The nanobody covered a face of a RelE/ParE family toxin from Pasteurellaceae, part of a type II toxin-antitoxin system. Helices and strands there form a largely hydrophobic surface, with lysines along its rim.

Target: MRIFKTKAFNKFAQKNHILDSELLEAVVRAEQGLIDTDLGGAIIKQRIAREGQGRSGGFRSFIFYRINENSYFVAGISKNARNNISAQELAALKKLAKAYAALTPQQIELQIQNRLFIEVLPEGKHE

Starting nanobody: DVQLVESGGGLVQPGGSLRLSCAASESPFDEFPVAWYRQGPGEQRELVAVIYDLGFLIYADSVKGRFTISRDNAKNMVYLLMSNLRPEDTAVYYCNRLFSDPWGQGTQVTVSS

Modelled complex:
């Protein structure tokens, strides 16, 4: 399975000093069946564990989980953001997830080349 | 800590058009999804349109075909072009980063004869 950040999520992660290793850990928990919130439509919400802050002091992310064997971090949520997603906002995310499912492998590679998808690396070389 | 400022509201007749503007003071809009919301009198705030960083556009069913969200990265602006306006479109309109809680003051749109 390949794991990506969207450009928007990558900027959120950089601004908040969130490491690729912390993102990988969130996906590893999901692969073990430890999903914090399953929103349906291939959308999960996972806490991102931070060194020195634990789960309660960290961030959350919406993840498009296992869409055509890919997973995408699409939006970050800080503790200063509202905790509840509205029904309309969830419906918008579900429409977006369907659009992601329609991307061909060639379209995905184009987004990587254009830096609209940034691959999450297993070795944490971005620390 | 990013402040978004709405403008372009006003009084318009049914069937008219209006373009709302959303300006960011400090962050380029191409770094995060931007949404327009609206809140009518005594109503809950509802999502109207979203523009995502891949250029995907999502609209509420109530405005689909009448409203257009767009982005001008050179001007660091997001717009909501509203056409064929109806009295039920009367609301305070807000732009915000998707899922963000600091709200601006909004811009009033009133559709009335």
């Amino acid at each position: 399975m390949r794991i990506f950040k969207t450009k928007a999520f990558n900027k959120f992660a950089q601004k908040n000093h969130i490491l690729d290793s912390e993102l990988l850990e969130a996906v590893v928990r999901a692969e073990q069946g430890l999903i914090d919130t399953d929103l349906g439509g291939a959308i999960i919400k996972q806490r991102i564990a931070r060194e020195g802050q634990g789960r309660s002091g960290g961030f959350r992310s919406f993840i498009f989980y296992r869409i055509n064997e890919n997973s995408y971090f699409v939006a970050g949520i800080s503790k200063n953001a509202r905790n509840n997603i509205s029904a309309q906002e969830l419906a918008a995310l579900k429409k977006l997830a369907k659009a992601y499912a329609a991307l061909t492998p060639q379209q995905i590679e184009l987004q990587i080349q254009n830096r609209l998808f940034i691959e999450v690396l297993p070795e944490g070389k971005h620390e | 800590d990013v402040q978004l400022v709405e403008s372009g509201g006003g009084l318009v007749q049914p069937g008219g058009s209006l373009r709302l503007s959303c300006a960011a003071s400090e962050s380029p809009f191409d770094e995060f999804p931007v949404a327009w919301y609206r809140q009518g009198p005594g109503e809950q705030r509802e999502l109207v349109a979203v523009i995502y960083d891949l250029g995907f556009l999502i609209y509420a069913d109530s405005v689909k075909g009448r409203f257009t969200i767009s982005r001008d990265n050179a001007k660091n602006m997001v717009y909501l072009l509203m056409s064929n306006l109806r009295p039920e479109d009367t609301a305070v309109y807000y732009c915000n980063r998707l899922f963000s809680d600091p709200w601006g003051q909004g811009t009033q749109v009133t559709v009335s004869s």

Every structure was computed, and every verdict on binding came from a prediction of the interface, not an experiment. Numbering is sequential along each chain, with no antibody scheme. Swaps were always in the binder, and the starting design was the first lead.

## Mutant 1

The swaps were F to Y at position 32, in CDR1, and Y to R at 52, in CDR2. F32 had grazed the target's A8, and Y52 had rested against its L96. The predicted effect was a large impairment. No reliable pose emerged, so there were no new contacts to read. A charge beside L96 may have been costly, but the swaps could not be separated.

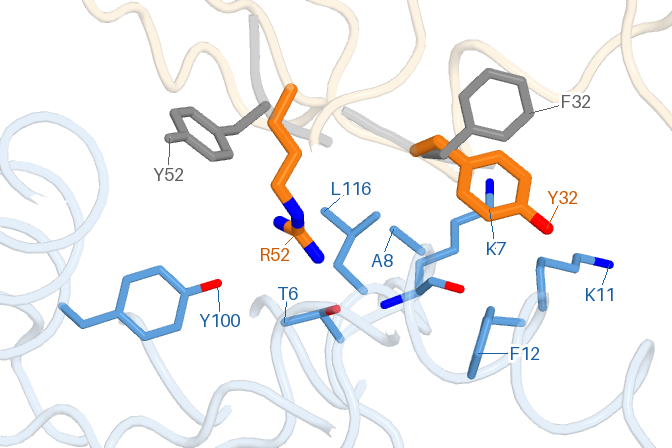
Y to R at 52 and F to Y at 32, laid onto the earlier pose near target A8, K11 and Y100, with old side chains gray, new ones orange and target residues blue. In every panel, a dashed line is a polar contact in that particular model; the text counts only contacts that most of the models share.

## Mutant 2

CDR1 took P to T at position 28 and P to W at 33. P28 had made no lasting contact, and P33 had only brushed the target's A8. The pair boosted predicted binding and became the current lead. W33 lay against the target's V74, L93 and L96, while T28 stayed free. The indole plausibly covered hydrophobic surface beyond proline's reach, although binder R97 also lost an unfavorable approach to target K15.

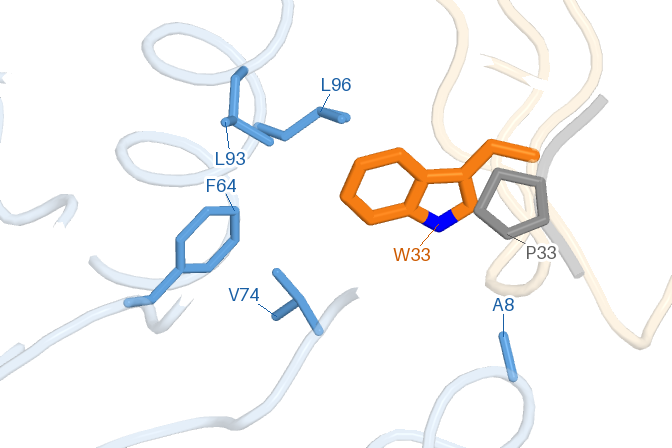
P to W at 33, with target V74, L93 and L96.

## Mutant 3

S to Y at position 27 came with three CDR3 swaps: L to R at 98, F to H at 99 and S to D at 100. S27 had been free, L98 and S100 had skimmed the target's E89 and R82, and F99 had nestled among its F62, A75, I85, E89 and L93. Against the current lead, this was a much weaker predicted binder. H99 traded that packing for a backbone hydrogen bond to target R82, and D100 met target A81. Probably the loop had become too polar for its pocket.

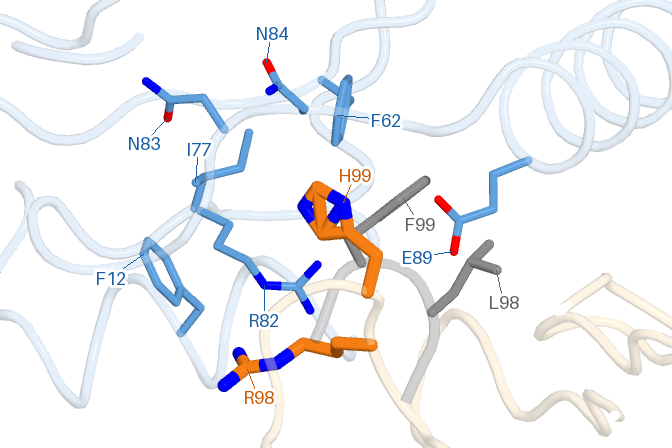
F to H at 99 and L to R at 98, with target F62, R82 and E89.

## Mutant 4

Next came E to D at position 31 and F to L at 99. E31 had formed a salt bridge with the target's K11, and F99 had occupied the pocket around its F62. The mutant showed a loss of predicted affinity. D31 kept the bridge and added a backbone hydrogen bond to target A8. L99 no longer reached target A75, so looser filling may have contributed.

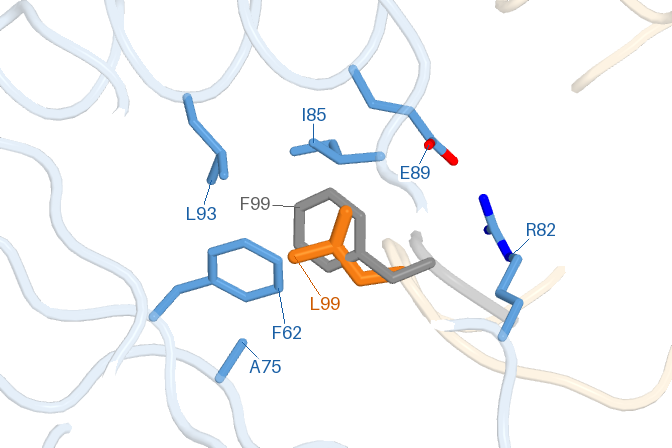
F to L at 99, with target F62, A75, I85 and L93.

## Mutant 5

Here W to I at position 33 accompanied F to L at 99. Both aromatics had touched the target's L93, with W33 also covering V74 and L96. Together the swaps hindered modelled binding. I33 just reached target L96, and L99 lost target A75 and L93. Shrinking both side chains likely left the hydrophobic center underfilled.

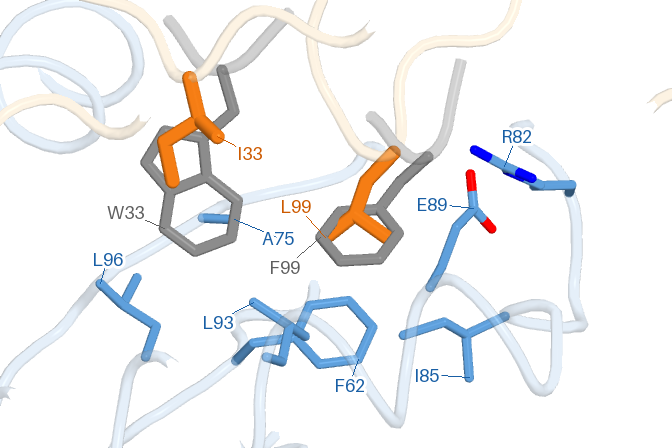
F to L at 99 and W to I at 33, with target F62, L93 and L96.

## Mutant 6

The swaps were E to D at position 31, W to E at 33, Y to F at 52 and L to N at 54. On the target, E31 had paired with K11, W33 and Y52 had shared L96, and L54 had met Y100, L116 and F117. The prediction was a probable wash, and the lead stayed. E33 touched target A8, F52 reached L93 as well as L96, and N54 hydrogen-bonded to Y100. Binder D53 and Y59 also gained hydrogen bonds, which perhaps helped offset the lost tryptophan.

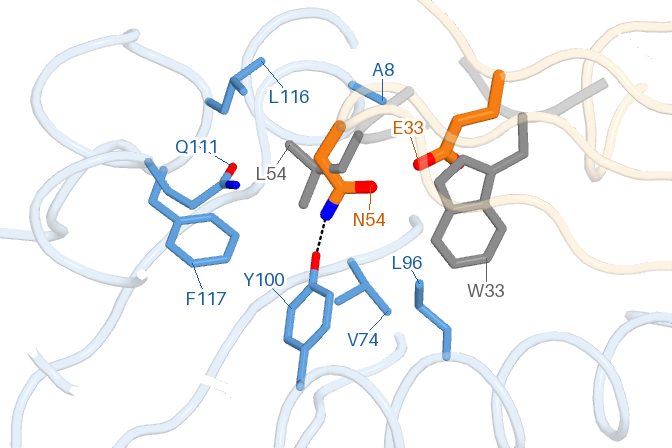
L to N at 54 and W to E at 33, with target A8, L96 and Y100.

## Mutant 7

This mutant paired F to L at position 29 with F to L at 99. F29 had held no stable contact, while F99 had sat in the target's F62 pocket. The combination reduced predicted binding. L29 stayed off the target, and L99 again missed target A75. Leucine at 99 seemed a poorer fit in this lead, though it was never tested alone.

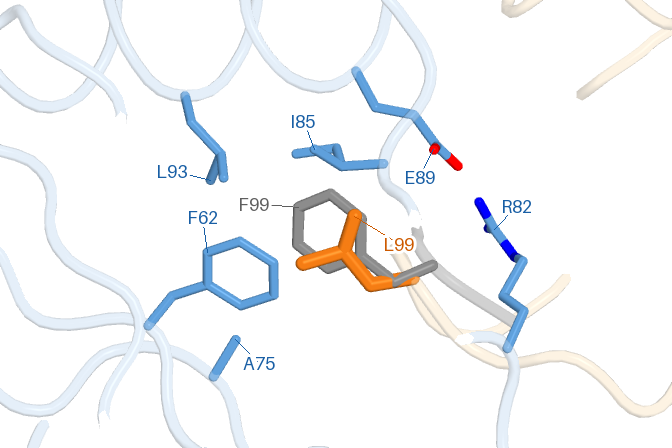
F to L at 99, with target F62, A75 and I85.

## Mutant 8

E to D at position 31 and L to N at 54 were tried as a pair. E31 had bridged to the target's K11, and L54 had leaned on its Y100, L116 and F117. The variant was a weaker predicted binder than the current lead. D31 kept the bridge, but N54 only skirted the patch, suggesting a cost from lost hydrophobic contact. Mutant 6 had tolerated both swaps, so their company evidently mattered.

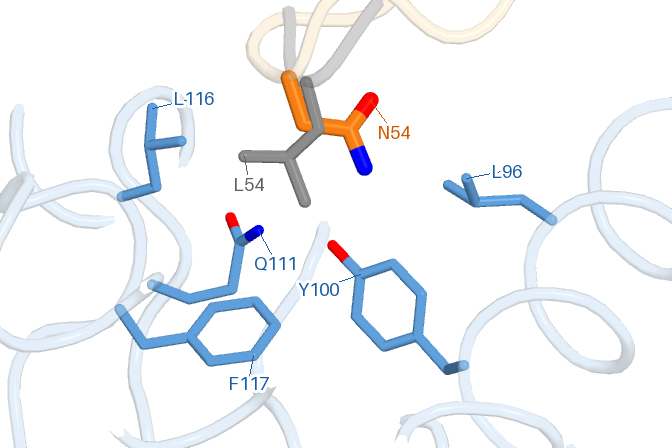
L to N at 54, with target Y100, L116 and F117.

## Mutant 9

The swaps were F to D at position 32 and Y to F at 52. F32 had scarcely met the target's A8, and Y52 had lain on its L96. The mutant showed a gain in predicted affinity and became the current lead. D32 formed a salt bridge with target K11, and F52 touched target A92 as well as L96. Either could have helped, since an acid suits the lysine rim and a ring without a hydroxyl suits the nonpolar helix face.

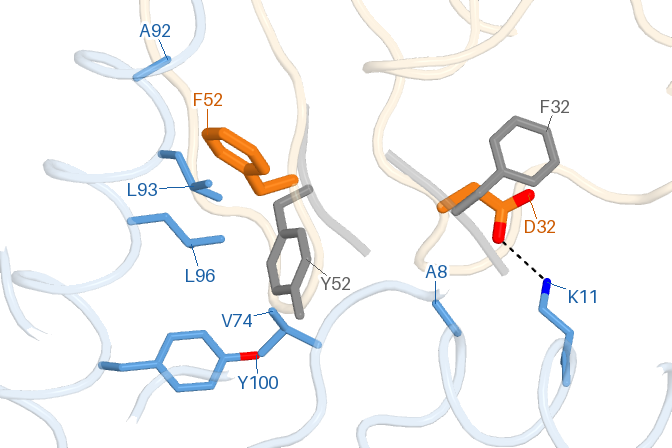
Y to F at 52 and F to D at 32, with target K11, A92 and L96.

## Mutant 10

CDR2 took F to L at position 52 and L to D at 54. F52 had covered the target's A92 and L96, and L54 its Q111, L116 and F117. The pair strongly hindered predicted binding. L52 kept only target L96 and D54 only L116, while binder D30 lost its bridge to target K7. A carboxylate, costly to strip of water, was probably ill suited to this greasy patch.

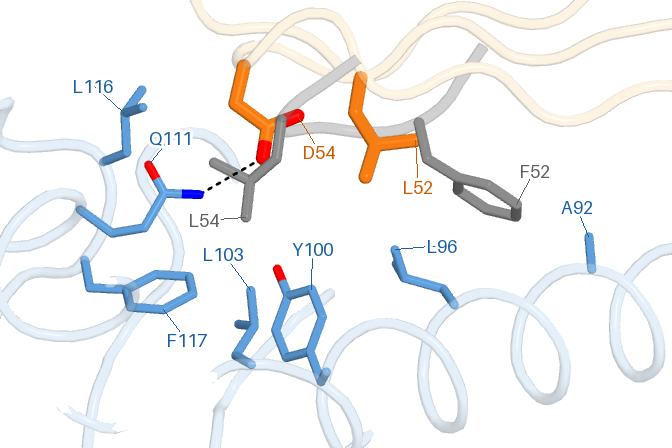
L to D at 54 and F to L at 52, with target L96, L116 and F117.

## Mutant 11

L to F at position 54 came with S to Q at 100. L54 had contacted the target's Q111, L116 and F117, while S100 had grazed its R82. The computed outcome was a wash, leaving the lead unchanged. F54 exchanged target L116 for Y100, and Q100 reached target F12 and hydrogen-bonded with G76 and S78. Why those additions brought no gain was unclear.

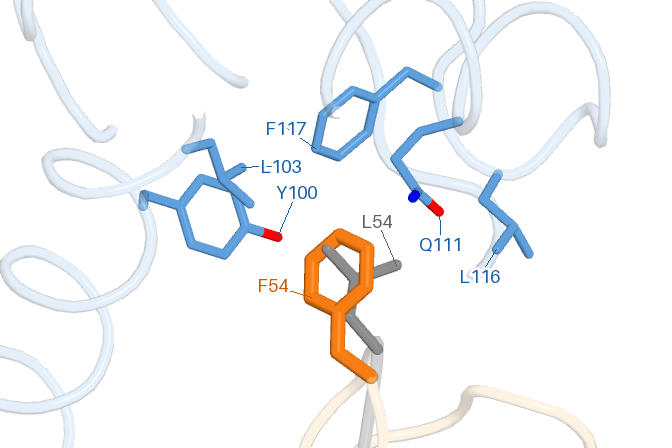
L to F at 54, with target Y100, Q111 and F117.

## Mutant 12

The swaps were D to I at position 53 and S to A at 100. D53 had hydrogen-bonded to the target's Y100, and binder S100 had lightly touched target R82. They sharply reduced predicted binding. I53 met target L116 instead, A100 found no partner, and binder D32 lost its bridge to target K11. The aspartate may have been holding CDR2 and neighboring CDR1 in place.

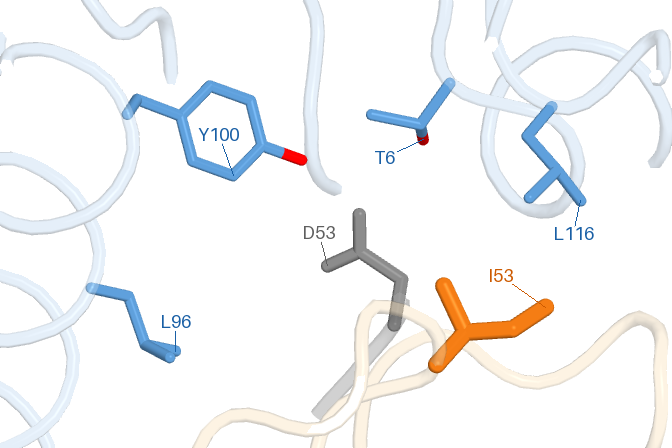
D to I at 53, with target Y100 and L116.

## Mutant 13

This mutant combined F to L at position 29, I to V at 58, L to F at 98 and F to L at 99. F29 had been free, I58 had touched the target's A92 and K95, L98 had brushed its E89, and F99 had filled its F62 pocket. The variant was a stronger predicted binder and became the current lead.

L29 skimmed target K11, V58 kept the same partners, F98 settled against target E89, and L99 gave up target L93. Binder T28 and S100 gained hydrogen bonds to target K11 and G76. The swaps at 29 and 99 had fared worse in mutant 7, so the difference presumably lay with F98, V58 or the newer lead.

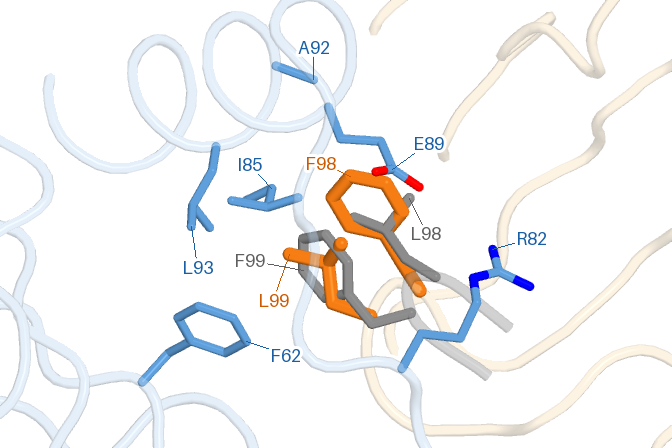
F to L at 99 and L to F at 98, with target F62, I85 and E89.

## Mutant 14

Next were L to A at position 29 and L to I at 99. L29 had just reached the target's K11, and L99 had touched its F62, I85 and E89. The mutant showed a loss of computed affinity. I99 missed target F62, perhaps because its earlier branching fitted the pocket poorly. A29 still grazed target K11, but binder T28 and D30 lost bonds to the lysine rim.

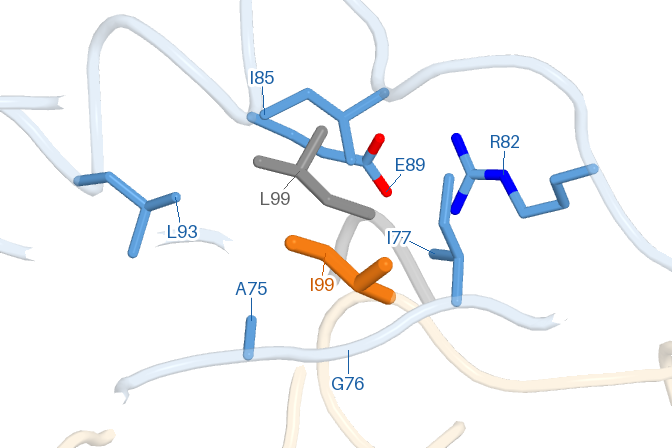
L to I at 99, with target I85, E89 and L93.

## Mutant 15

The swaps were T to D at position 28 and L to I at 54. T28 had hydrogen-bonded to the target's K11, and L54 had rested on its Q111 and F117. The pair was neutral for predicted binding and was not kept. D28 formed a salt bridge with target K11, while I54 contacted target L96, A99, Y100 and F117. Each apparently replaced one workable interaction with another.

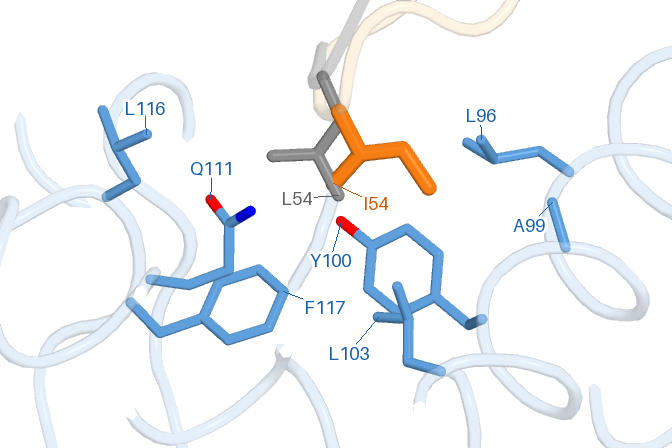
L to I at 54, with target L96, A99, Y100 and F117.

## Mutant 16

D to H at position 32 accompanied L to F at 54. D32 had paired with the target's K11, and L54 with its Q111 and F117. The prediction was a probable impairment. F54 spread onto target Y100, L103 and L116, but H32 lost contact. Binder E31 took over the bridge, while T28 and D30 lost rim bonds. Since F54 had been tolerated in mutant 11, histidine was the likelier cause.

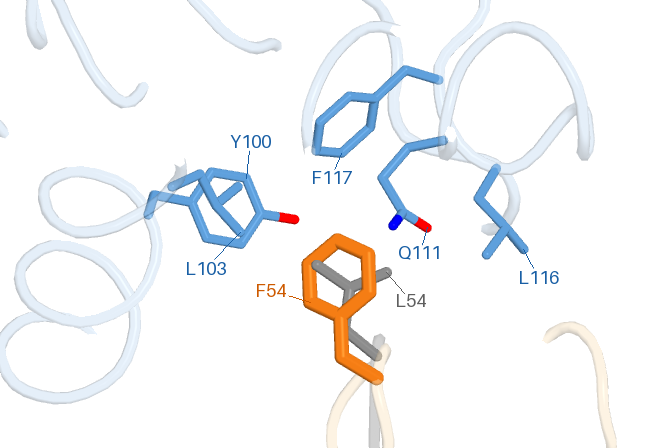
L to F at 54, with target Y100, L103, L116 and F117.

## Mutant 17

The swaps were E to D at position 31, F to Y at 52, D to A at 53 and L to R at 99. On the target, E31 had touched K7 and L116, F52 A92 and L96, D53 Y100, and L99 the F62 pocket. Predicted binding fell steeply, and the pose shifted. D31 bridged to target K11 and Y52 hydrogen-bonded to A92, but A53 lost Y100. R99 paired with target E89 while crowding the positive R82. That repulsion and the missing aspartate were both plausible causes.

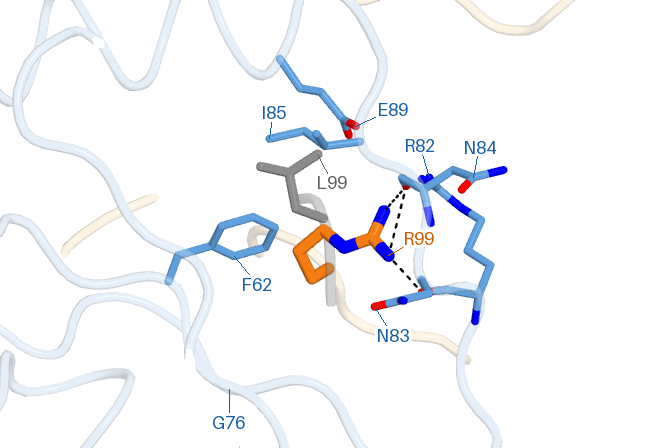
L to R at 99, with target F62, R82 and E89.

## Mutant 18

Here L to S at position 29 joined F to H at 52. L29 had brushed the target's K11, and F52 had covered its A92 and L96. The variant was a far weaker predicted binder than the current lead. H52 left target A92 and hydrogen-bonded to Y100. S29 was free, and binder T28 and D30 lost their hydrogen bonds to target K11. As in mutant 14, a small residue at 29 may have loosened CDR1.

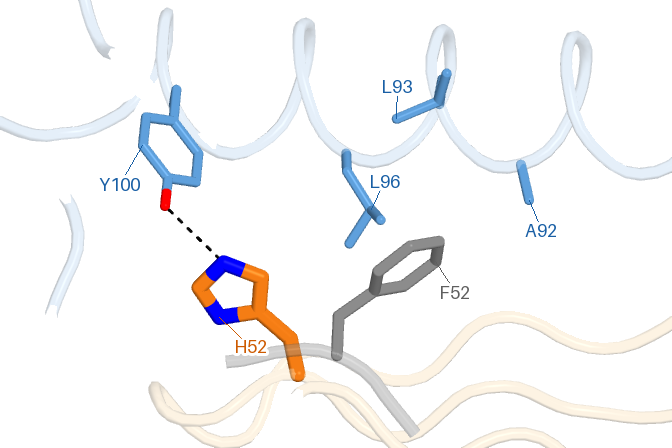
F to H at 52, with target A92, L96 and Y100.

## Mutant 19

The swaps were D to Y at position 32, L to Y at 54, V to S at 58 and L to P at 99. On the target, D32 had bridged to K11, L54 had met Q111 and F117, V58 A92 and K95, and L99 the F62 pocket. The mutant showed a loss of predicted affinity, with a shifted pose. Y32 touched target K11 without a bridge, Y54 lost F117, S58 made only glancing contact, and P99 missed F62. Several weakened anchors probably added up.

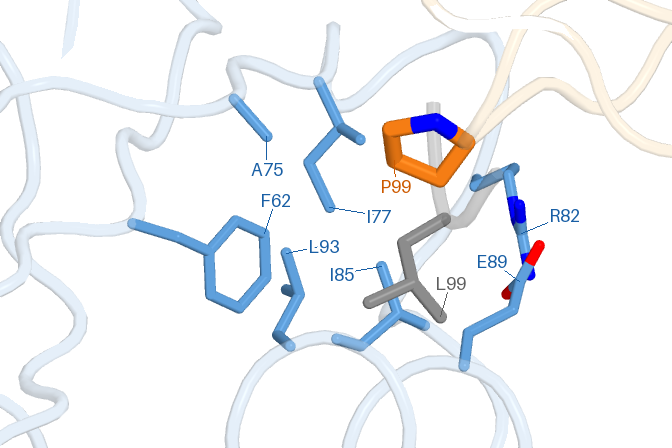
L to P at 99, with target F62, A75 and I85.

## What the target wants

The best design was mutant 13, which also carried the swaps of mutants 2 and 9. It had a confidently modelled interface and far better predicted binding than the start.

Final nanobody: DVQLVESGGGLVQPGGSLRLSCAASESTLDEDWVAWYRQGPGEQRELVAVIFDLGFLVYADSVKGRFTISRDNAKNMVYLLMSNLRPEDTAVYYCNRFLSDPWGQGTQVTVSS

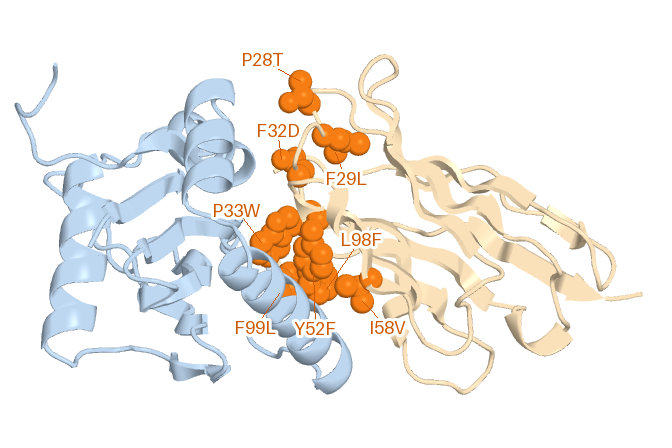
The final complex, target pale blue and binder pale orange, with side chains that differ from the start as orange spheres.

Most swaps came in groups, so individual preferences remained inferences. The predictions favored a hydrophobic center, with binder W33 and F52 over the target's V74, A92, L93 and L96, though one combination tolerated losing the tryptophan. In CDR3 they favored leucine or phenylalanine at 99, depending on context, against target F62 and I85, with F98 beside target E89. Position 54 accepted leucine, isoleucine or phenylalanine near target F117.

At the edges, the predictions favored acids and hydrogen-bonding groups: binder T28, D30 and D32 facing target K7 and K11, and binder D53 facing target Y100. They disfavored designs with arginine or histidine at 52 or 99, aspartate at 54, a small residue at 29, or the aspartate removed from 32 or 53.